# Substitutions in a minibinder against a ribosomal subunit interface protein

The target is a ribosomal subunit interface protein from Planctomycetia, or possibly one domain of it.

Target sequence: MNITGLRKVSEMRIQIVEDGVSLKSAQREFVERRLLFAFNRFDERIRQIMVSFSDVNGPRGGPGLQCRLNVSVAGCNDLLVTSEGETLEAVAAECAARGSRNLARRLVRRRAGRRDGSAAATSVRGR

Starting design, a 64-residue minibinder: EEELEKIAKYYQELAKKDLLAAGSPESEKELKKEPLYVKIEKLKKGKVKVILPDYGEIVFELEN

Modelled complex:
């Protein structure tokens, strides 16, 4: 694509799992785009992203979708987020927003610890 | 330069469309308050970062 064309930078793999629902092409593109934007700043730390969608209506009927987001993070436990809602776009966006915020908080905590550990290591090594 | 502005406009419109599609009435209220702001940062090796507050950011490579 001339306008959007140049895309080989992100190494994140996004897997979309359909668990009892079928996504249209436009919905797949929405999900991939939303997750790429939400998690691109963590690209070095993310090994893969798996997102699944399922119908959780049960015997009551009516609209009910569940989005489960699992982000595989290097050096950390997986990040798990679940959202339920009426539309695919709503649940995917909520998972992405909550997931990226949660990951950002986790990484801030590690940065603070890294700083303390780094200083101690330097002192011990004799400079 | 003009290529970067074109890309920014494209993603700005795309992000607005996505936020509306995903949004509740609360999301619409936020969009009415301020137009979506887009920032472009040039990176090394012909890469560009497109930043959209509350939607995210992405890095892509410009064609030589």
């Amino acid at each position: 694509m001339n306008i959007t064309g140049l895309r080989k930078v992100s190494e994140m793999r996004i897997q979309i799992v359909e668990d009892g629902v079928s996504l249209k092409s436009a919905q797949r593109e929405f999900v991939e785009r939303r997750l790429l934007f939400a998690f691109n700043r963590f690209d070095e730390r993310i090994r893969q992203i798996m997102v699944s969608f399922s119908d959780v209506n049960g015997p009551r009927g009516g609209p009910g979708l569940q989005c489960r987001l699992n982000v595989s993070v290097a050096g950390c436990n997986d990040l798990l987020v679940t959202s339920e809602g009426e539309t695919l776009e709503a649940v995917a966006a909520e998972c992405a927003a909550r997931g990226s915020r949660n990951l950002a908080r986790r990484l801030v905590r590690r940065r603070a610890g890294r700083r303390d550990g780094s200083a101690a290591a330097t002192s011990v090594r004799g400079r | 330069e003009e290529e970067l502005e074109k890309i920014a406009k494209y993603y700005q419109e795309l992000a607005k469309k996505d936020l509306l599609a995903a949004g509740s009435p609360e999301s619409e209220k936020e969009l009415k308050k301020e137009p979506l702001y887009v920032k472009i940062e040039k990176l090394k090796k012909g890469k560009v970062k497109v930043i959209l507050p509350d939607y995210g950011e992405i890095v892509f490579e410009l064609e030589n």

The site centres on a helical face of the target bearing F30, R33, R34, L36 and F37, with N40 and R41 in the loop beyond. It also includes helical residue E89 and the target's N-terminal segment through V9. All structures and binding outcomes here are computed, not measured.

## Binder strand 3 and helix 1

The first variant combines Y55S and I58G in binder strand 3. Y55 lies against target R34 and F37, with a backbone hydrogen bond to R34, while I58 rests on target L36, F37 and N40. The variant is predicted to bind far less strongly than the starting design. It has no reliable placement on the target, perhaps because both substitutions strip nonpolar surface from around F37.

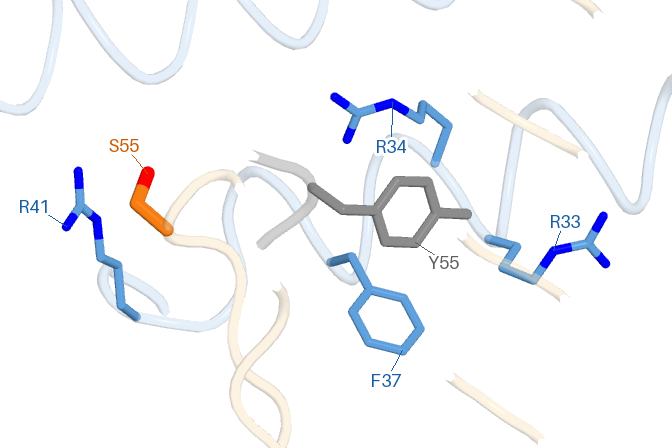
Y55S laid onto the earlier pose, with the old side chain gray, the new one orange, and target R33, R34, F37 and R41 blue. Throughout, dashed lines are the polar contacts of just the one model drawn; a bond that most other predictions lack is treated as absent in the text.

Y55E and V59T replace the same tyrosine and a strand 3 valine that touches target V9. It would seem that they leave predicted affinity much lower. No clear binding mode emerges. Despite the nearby target arginines, glutamate may be a poor replacement for a ring, though the polar threonine could also contribute.

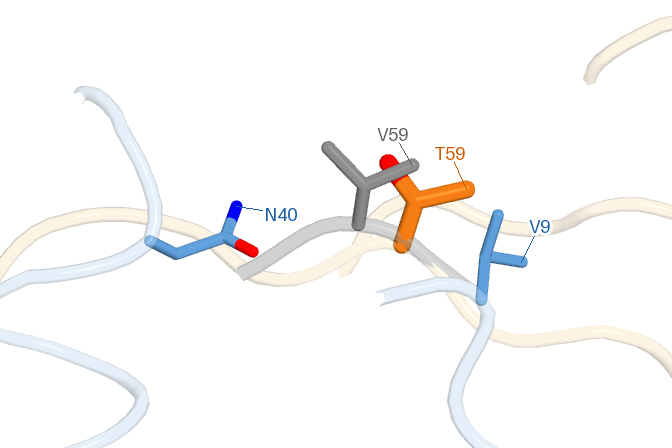
V59T beside target V9 and N40.

A22L changes a helix 1 residue resting on target E89, and E63L a loop residue that grazes target L6. Judged against the starting design, this variant's modelled hold is looser. Its position on the target is uncertain, so contacts cannot explain the loss.

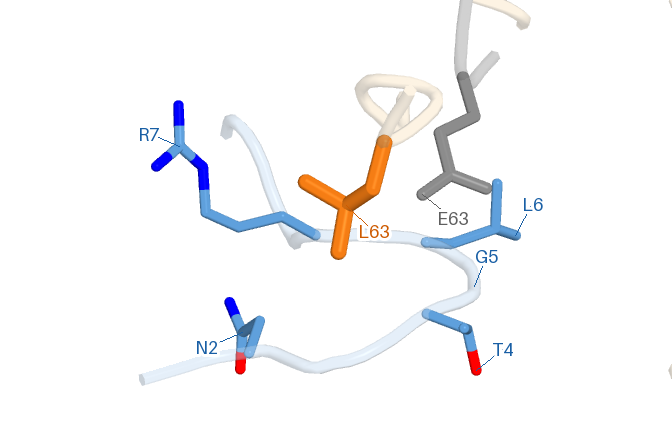
E63L near target N2, T4, G5, L6 and R7.

D18Q comes with E57D. In helix 1, D18 touches target F30 and forms a salt bridge with R33. In strand 3, E57 pairs its backbone with target F37 and leans on R41. The variant is expected to bind much less strongly. No dependable complex is predicted, and either the missing charge at 18 or the shorter side chain at 57 could be responsible.

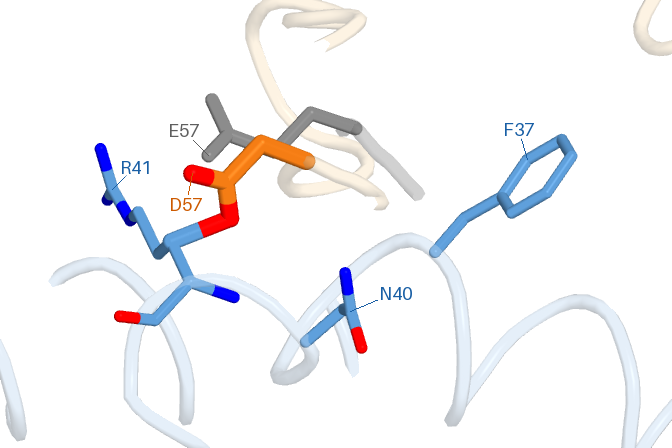
E57D with target F37, N40 and R41.

A21L enlarges a helix 1 residue that contacts target E89. It would seem to leave predicted affinity about where it was, and it is not kept. The leucine reaches target F30 as well as E89, and binder Y55 gains a hydrogen bond to target R33. There appears to be room here, but little reward for filling it.

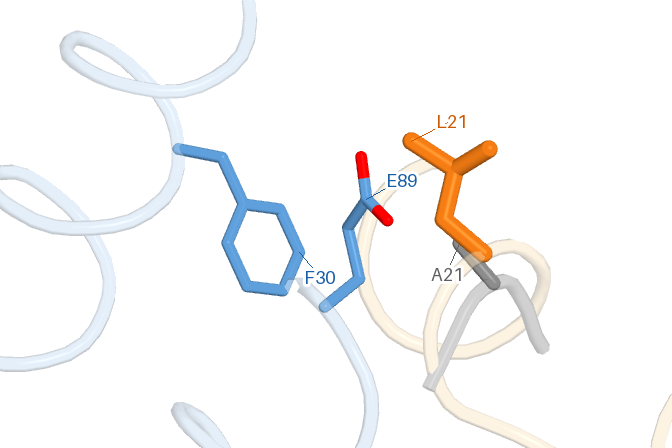
A21L with target F30 and E89.

A22D alone changes the neighbouring alanine, also against target E89. Compared with the starting design, its expected hold is far looser. The binder finds no convincing placement, plausibly because the new carboxylate repels E89.

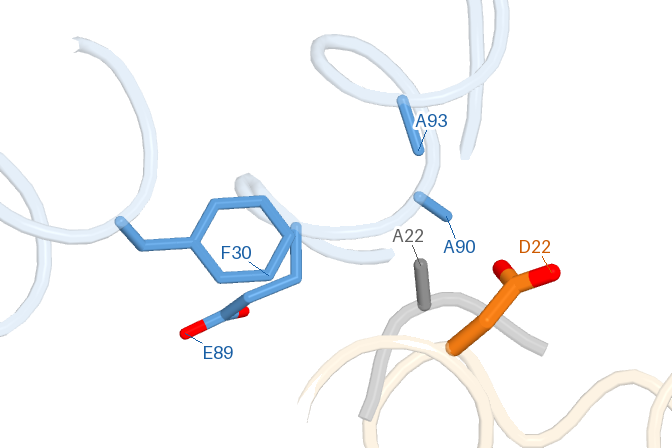
A22D laid onto the earlier pose, near target F30, E89, A90 and A93.

I58A shortens the strand 3 side chain facing target L36, F37 and N40. This variant is predicted to bind far more strongly, and it becomes the best design so far. Alanine keeps those contacts, while binder V50 now meets target F37, Y55 hydrogen-bonds to target R33, and V59 makes a backbone hydrogen bond to target N40. The smaller residue likely lets the sheet settle closer.

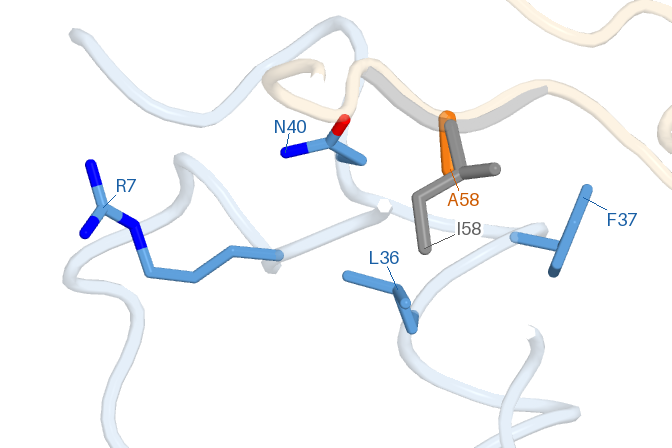
I58A among target R7, L36, F37 and N40.

## Around target R33 and F37

With I58A carried forward, D18M and E63L replace two acidic residues. D18 contacts target F30 and R33, and E63 now pairs its backbone with target G5 and lies along G5, L6 and R7. Predicted affinity would seem to end up much lower. The complex is poorly defined. Methionine cannot keep the R33 salt bridge, but E63L may share the blame.

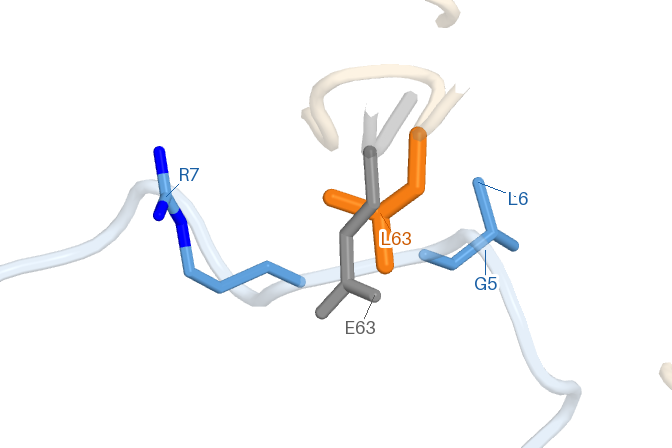
E63L laid onto the earlier pose, beside target G5, L6 and R7.

D18N and Y55R alter the salt-bridging aspartate and the tyrosine that contacts target R33, R34 and F37. Judged against the best design so far, the modelled hold is far looser. No trustworthy arrangement results. Removing a negative charge and adding a positive one likely suits this arginine-rich helix badly.

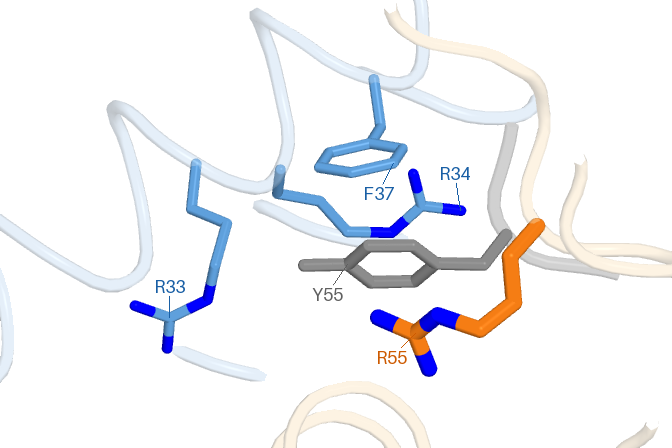
Y55R laid onto the earlier pose, with target R33, R34 and F37.

Y10M changes a helix 1 tyrosine on target I3, and E57Q the glutamate at target F37 and R41. The variant is computed to bind much less strongly. M10 touches target T4 instead, and Q57 keeps the old contacts. Binder K47 loses target V9, and Y55 its bond to target R33. Losing either the ring or the charge near R41 could matter.

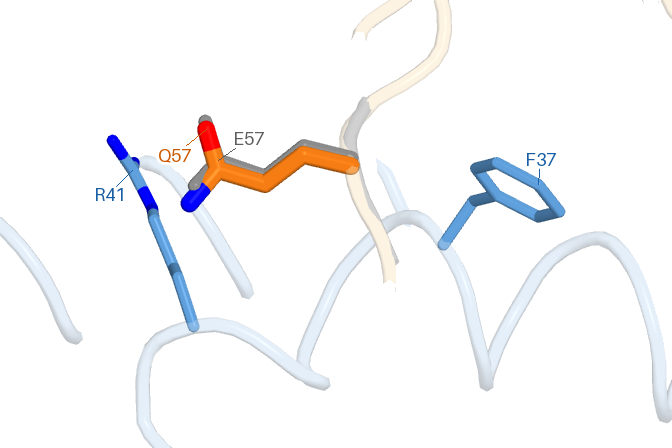
E57Q beside target F37 and R41.

D54E lengthens a loop residue that brushes target R34, while A58I restores isoleucine against target L36, F37 and N40. It would seem that the pair leaves computed affinity lower. Both positions keep their contacts, but binder V50 loses target F37, F60 loses target R7, and Y55 loses its bond to target R33. This fits the idea that bulk at 58 props the sheet away.

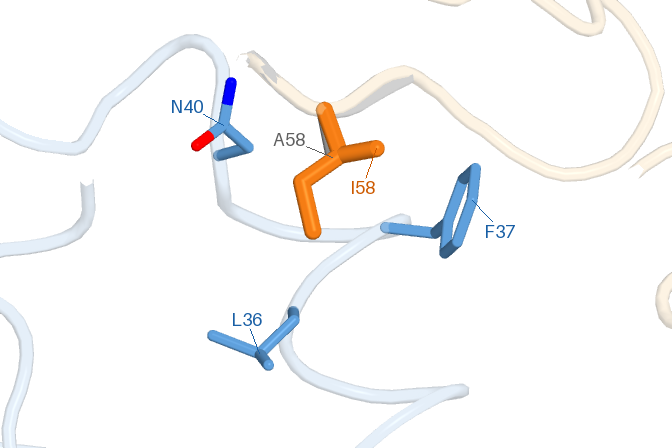
A58I against target L36, F37 and N40.

A58G removes the methyl group from that same patch. Relative to the best design so far, the predicted hold is much looser. Glycine only skims target F37 and N40, binder F60 leaves target L36, and the hydrogen bonds from Y55 to target R33 and V59 to target N40 disappear. The methyl likely both fills space and restrains the strand.

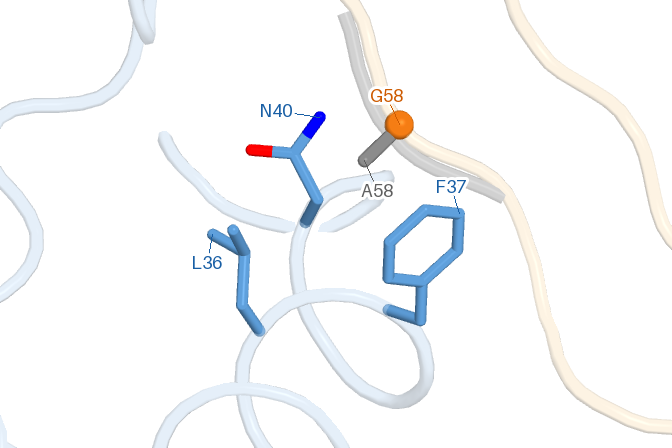
A58G with target L36, F37 and N40.

V50E in strand 2 and A58S in strand 3 change two residues that rest on target F37. The variant is expected to bind far less strongly. It cannot be placed reliably, perhaps because burying a carboxylate or a hydroxyl against phenylalanine is costly.

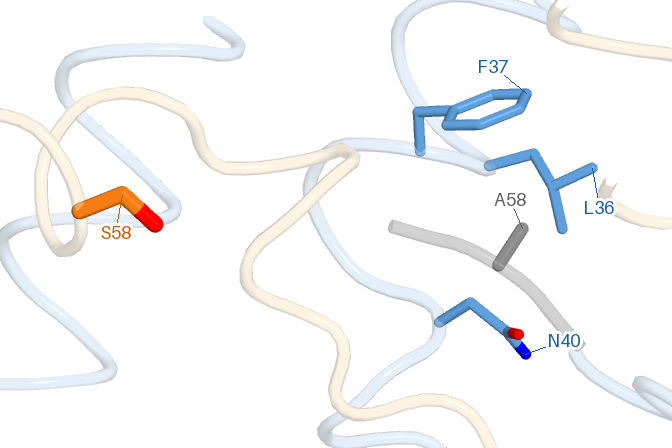
A58S laid onto the earlier pose, facing target L36, F37 and N40.

Y55F removes the hydroxyl from the tyrosine at target R33, R34 and F37, and E57A trims the glutamate on target R41. Predicted affinity would seem to fall sharply. F55 keeps only its packing against R34, while A57 retains the backbone bond to F37 but loses R41. Backbone pairing apparently cannot make up for the lost contacts.

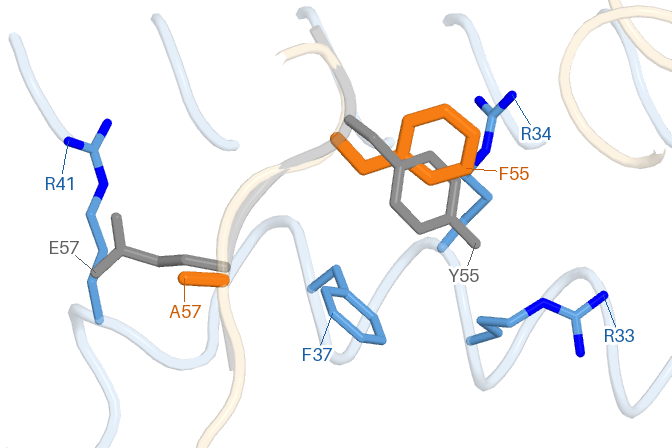
Y55F and E57A with target R33, R34, F37 and R41.

## The binder's sheet and the target's N-terminal strand

E28I changes a helix 2 residue with no stable target contact, and L62E a strand 3 leucine lying on target L6. Judged against the best design so far, the modelled hold is firmer, and both substitutions are carried forward. E62 only grazes target G5 and L6, and binder Y55 loses its bond to target R33. These contacts do not explain the gain, and neither substitution can be credited alone.

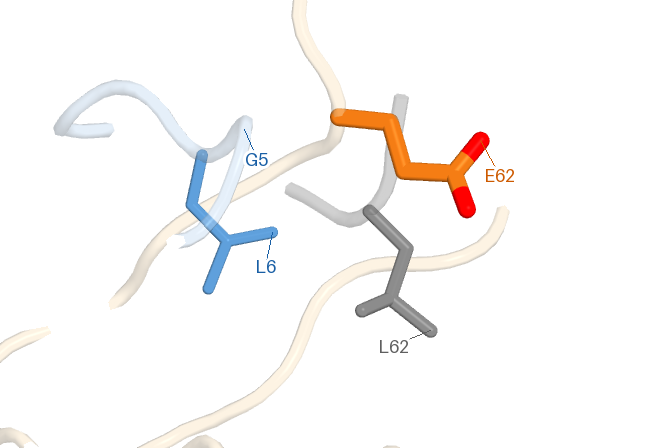
L62E beside target G5 and L6.

L14I alters a helix 1 leucine on target R33, and Y55N the tyrosine on target R34 and F37. The variant is predicted to bind much less strongly. I14 still meets R33, but N55 makes no lasting contact, and binder K47 and V59 both let go of target V9. Losing the ring may loosen the sheet more widely, although L14I could contribute.

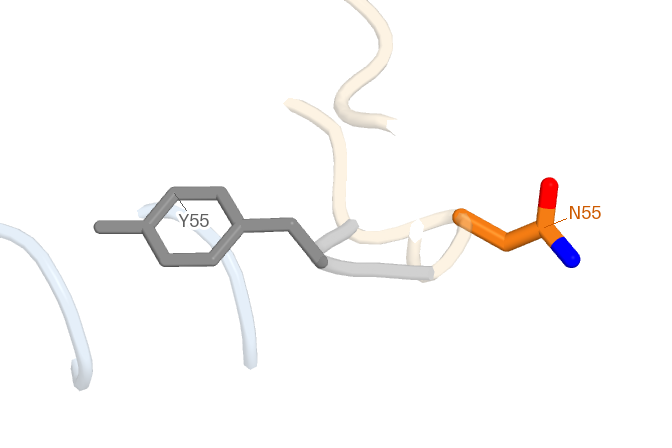
Y55N, with the old binder laid onto the new pose and no target residue close enough to draw.

I40V changes a strand 1 residue without persistent target contact, and E62K reverses the charge beside target G5 and L6. It would seem that they leave predicted affinity higher, and both are kept. V40 stays out of contact, while K62 lightly touches target G5, L6 and R7. So small a contact change offers no clear reason for the improvement.

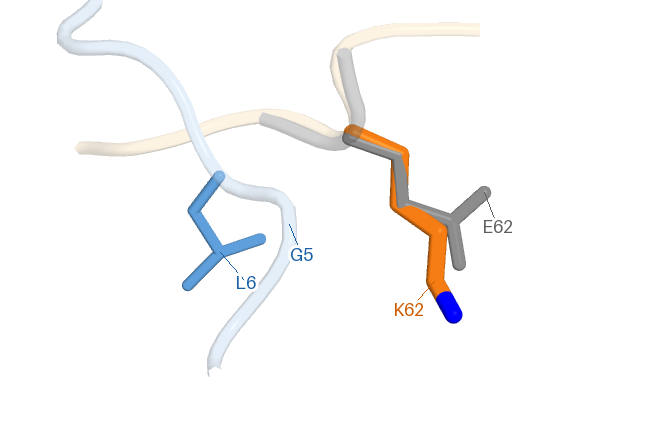
E62K near target G5 and L6, with the old binder laid onto the new pose.

L52I alters a strand 2 residue that now only brushes target F37, and K62L replaces the lysine skimming target G5, L6 and R7. Against the best design so far, the expected hold is far looser. I52 rests on target F37, L62 on target L6, and Y55 on target R33. However, binder K47 loses target V9, V59 its backbone pairing with V9, and E61 its packing on target R7. The added packing may come at the expense of strand pairing.

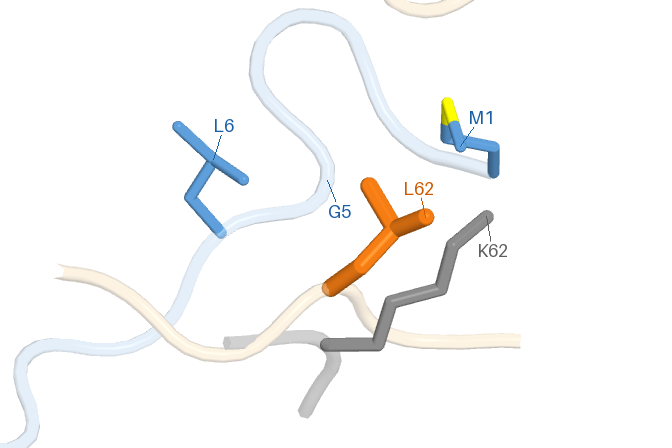
K62L with target M1, G5 and L6.

S24T, in a loop with no regular target contact, accompanies the same K62L substitution. The variant is predicted to bind less strongly. T24 remains uninvolved, L62 meets target L6, and binder Y55 bonds to target R33, but E61 again loses its packing on target R7. The recurrence suggests that leucine at 62 disturbs this edge, though no variant isolates it.

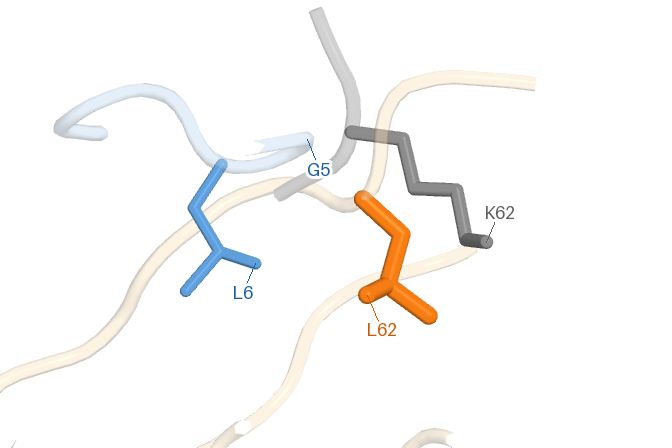
K62L beside target G5 and L6.

## The whole interface

The best design overall carries E28I, I40V, I58A and L62K. It is predicted to bind far more strongly than the starting design, with a confidently modelled interface.

Final sequence: EEELEKIAKYYQELAKKDLLAAGSPESIKELKKEPLYVKVEKLKKGKVKVILPDYGEAVFEKEN

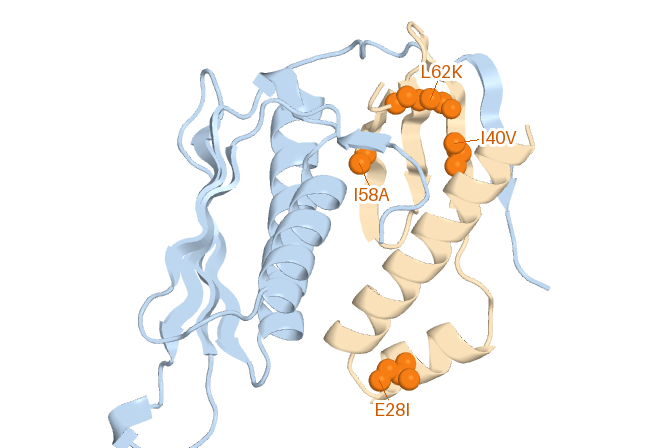
The final complex, with the target pale blue, the binder pale orange, and side chains that differ from the start as orange spheres.

The predictions favor a binder strand that engages both the target's helix and its N-terminal segment. Binder E57, V59, E61 and E63 pair their backbones with target F37, V9, R7 and G5 respectively, and E61 adds a salt bridge to R7. Binder Y11, V50, Y55, A58 and F60 surround target F37 with aromatic and nonpolar surface.

The clearest preference is for alanine at binder position 58, where isoleucine appears too large and glycine too small. Paired substitutions suggest, less directly, keeping tyrosine at 10 and 55, valine at 50 and 59, aspartate at 18 for target R33, and glutamate at 57 for target R41. Designs with lysine or glutamate at 62 are favored over those with leucine. Position 21 tolerates leucine, while 22 seems best left as alanine.

The predictions disfavor an acid at binder position 22 beside target E89, polar replacements for the residues covering target F37, and extra packing that costs contacts along the target's N-terminal strand.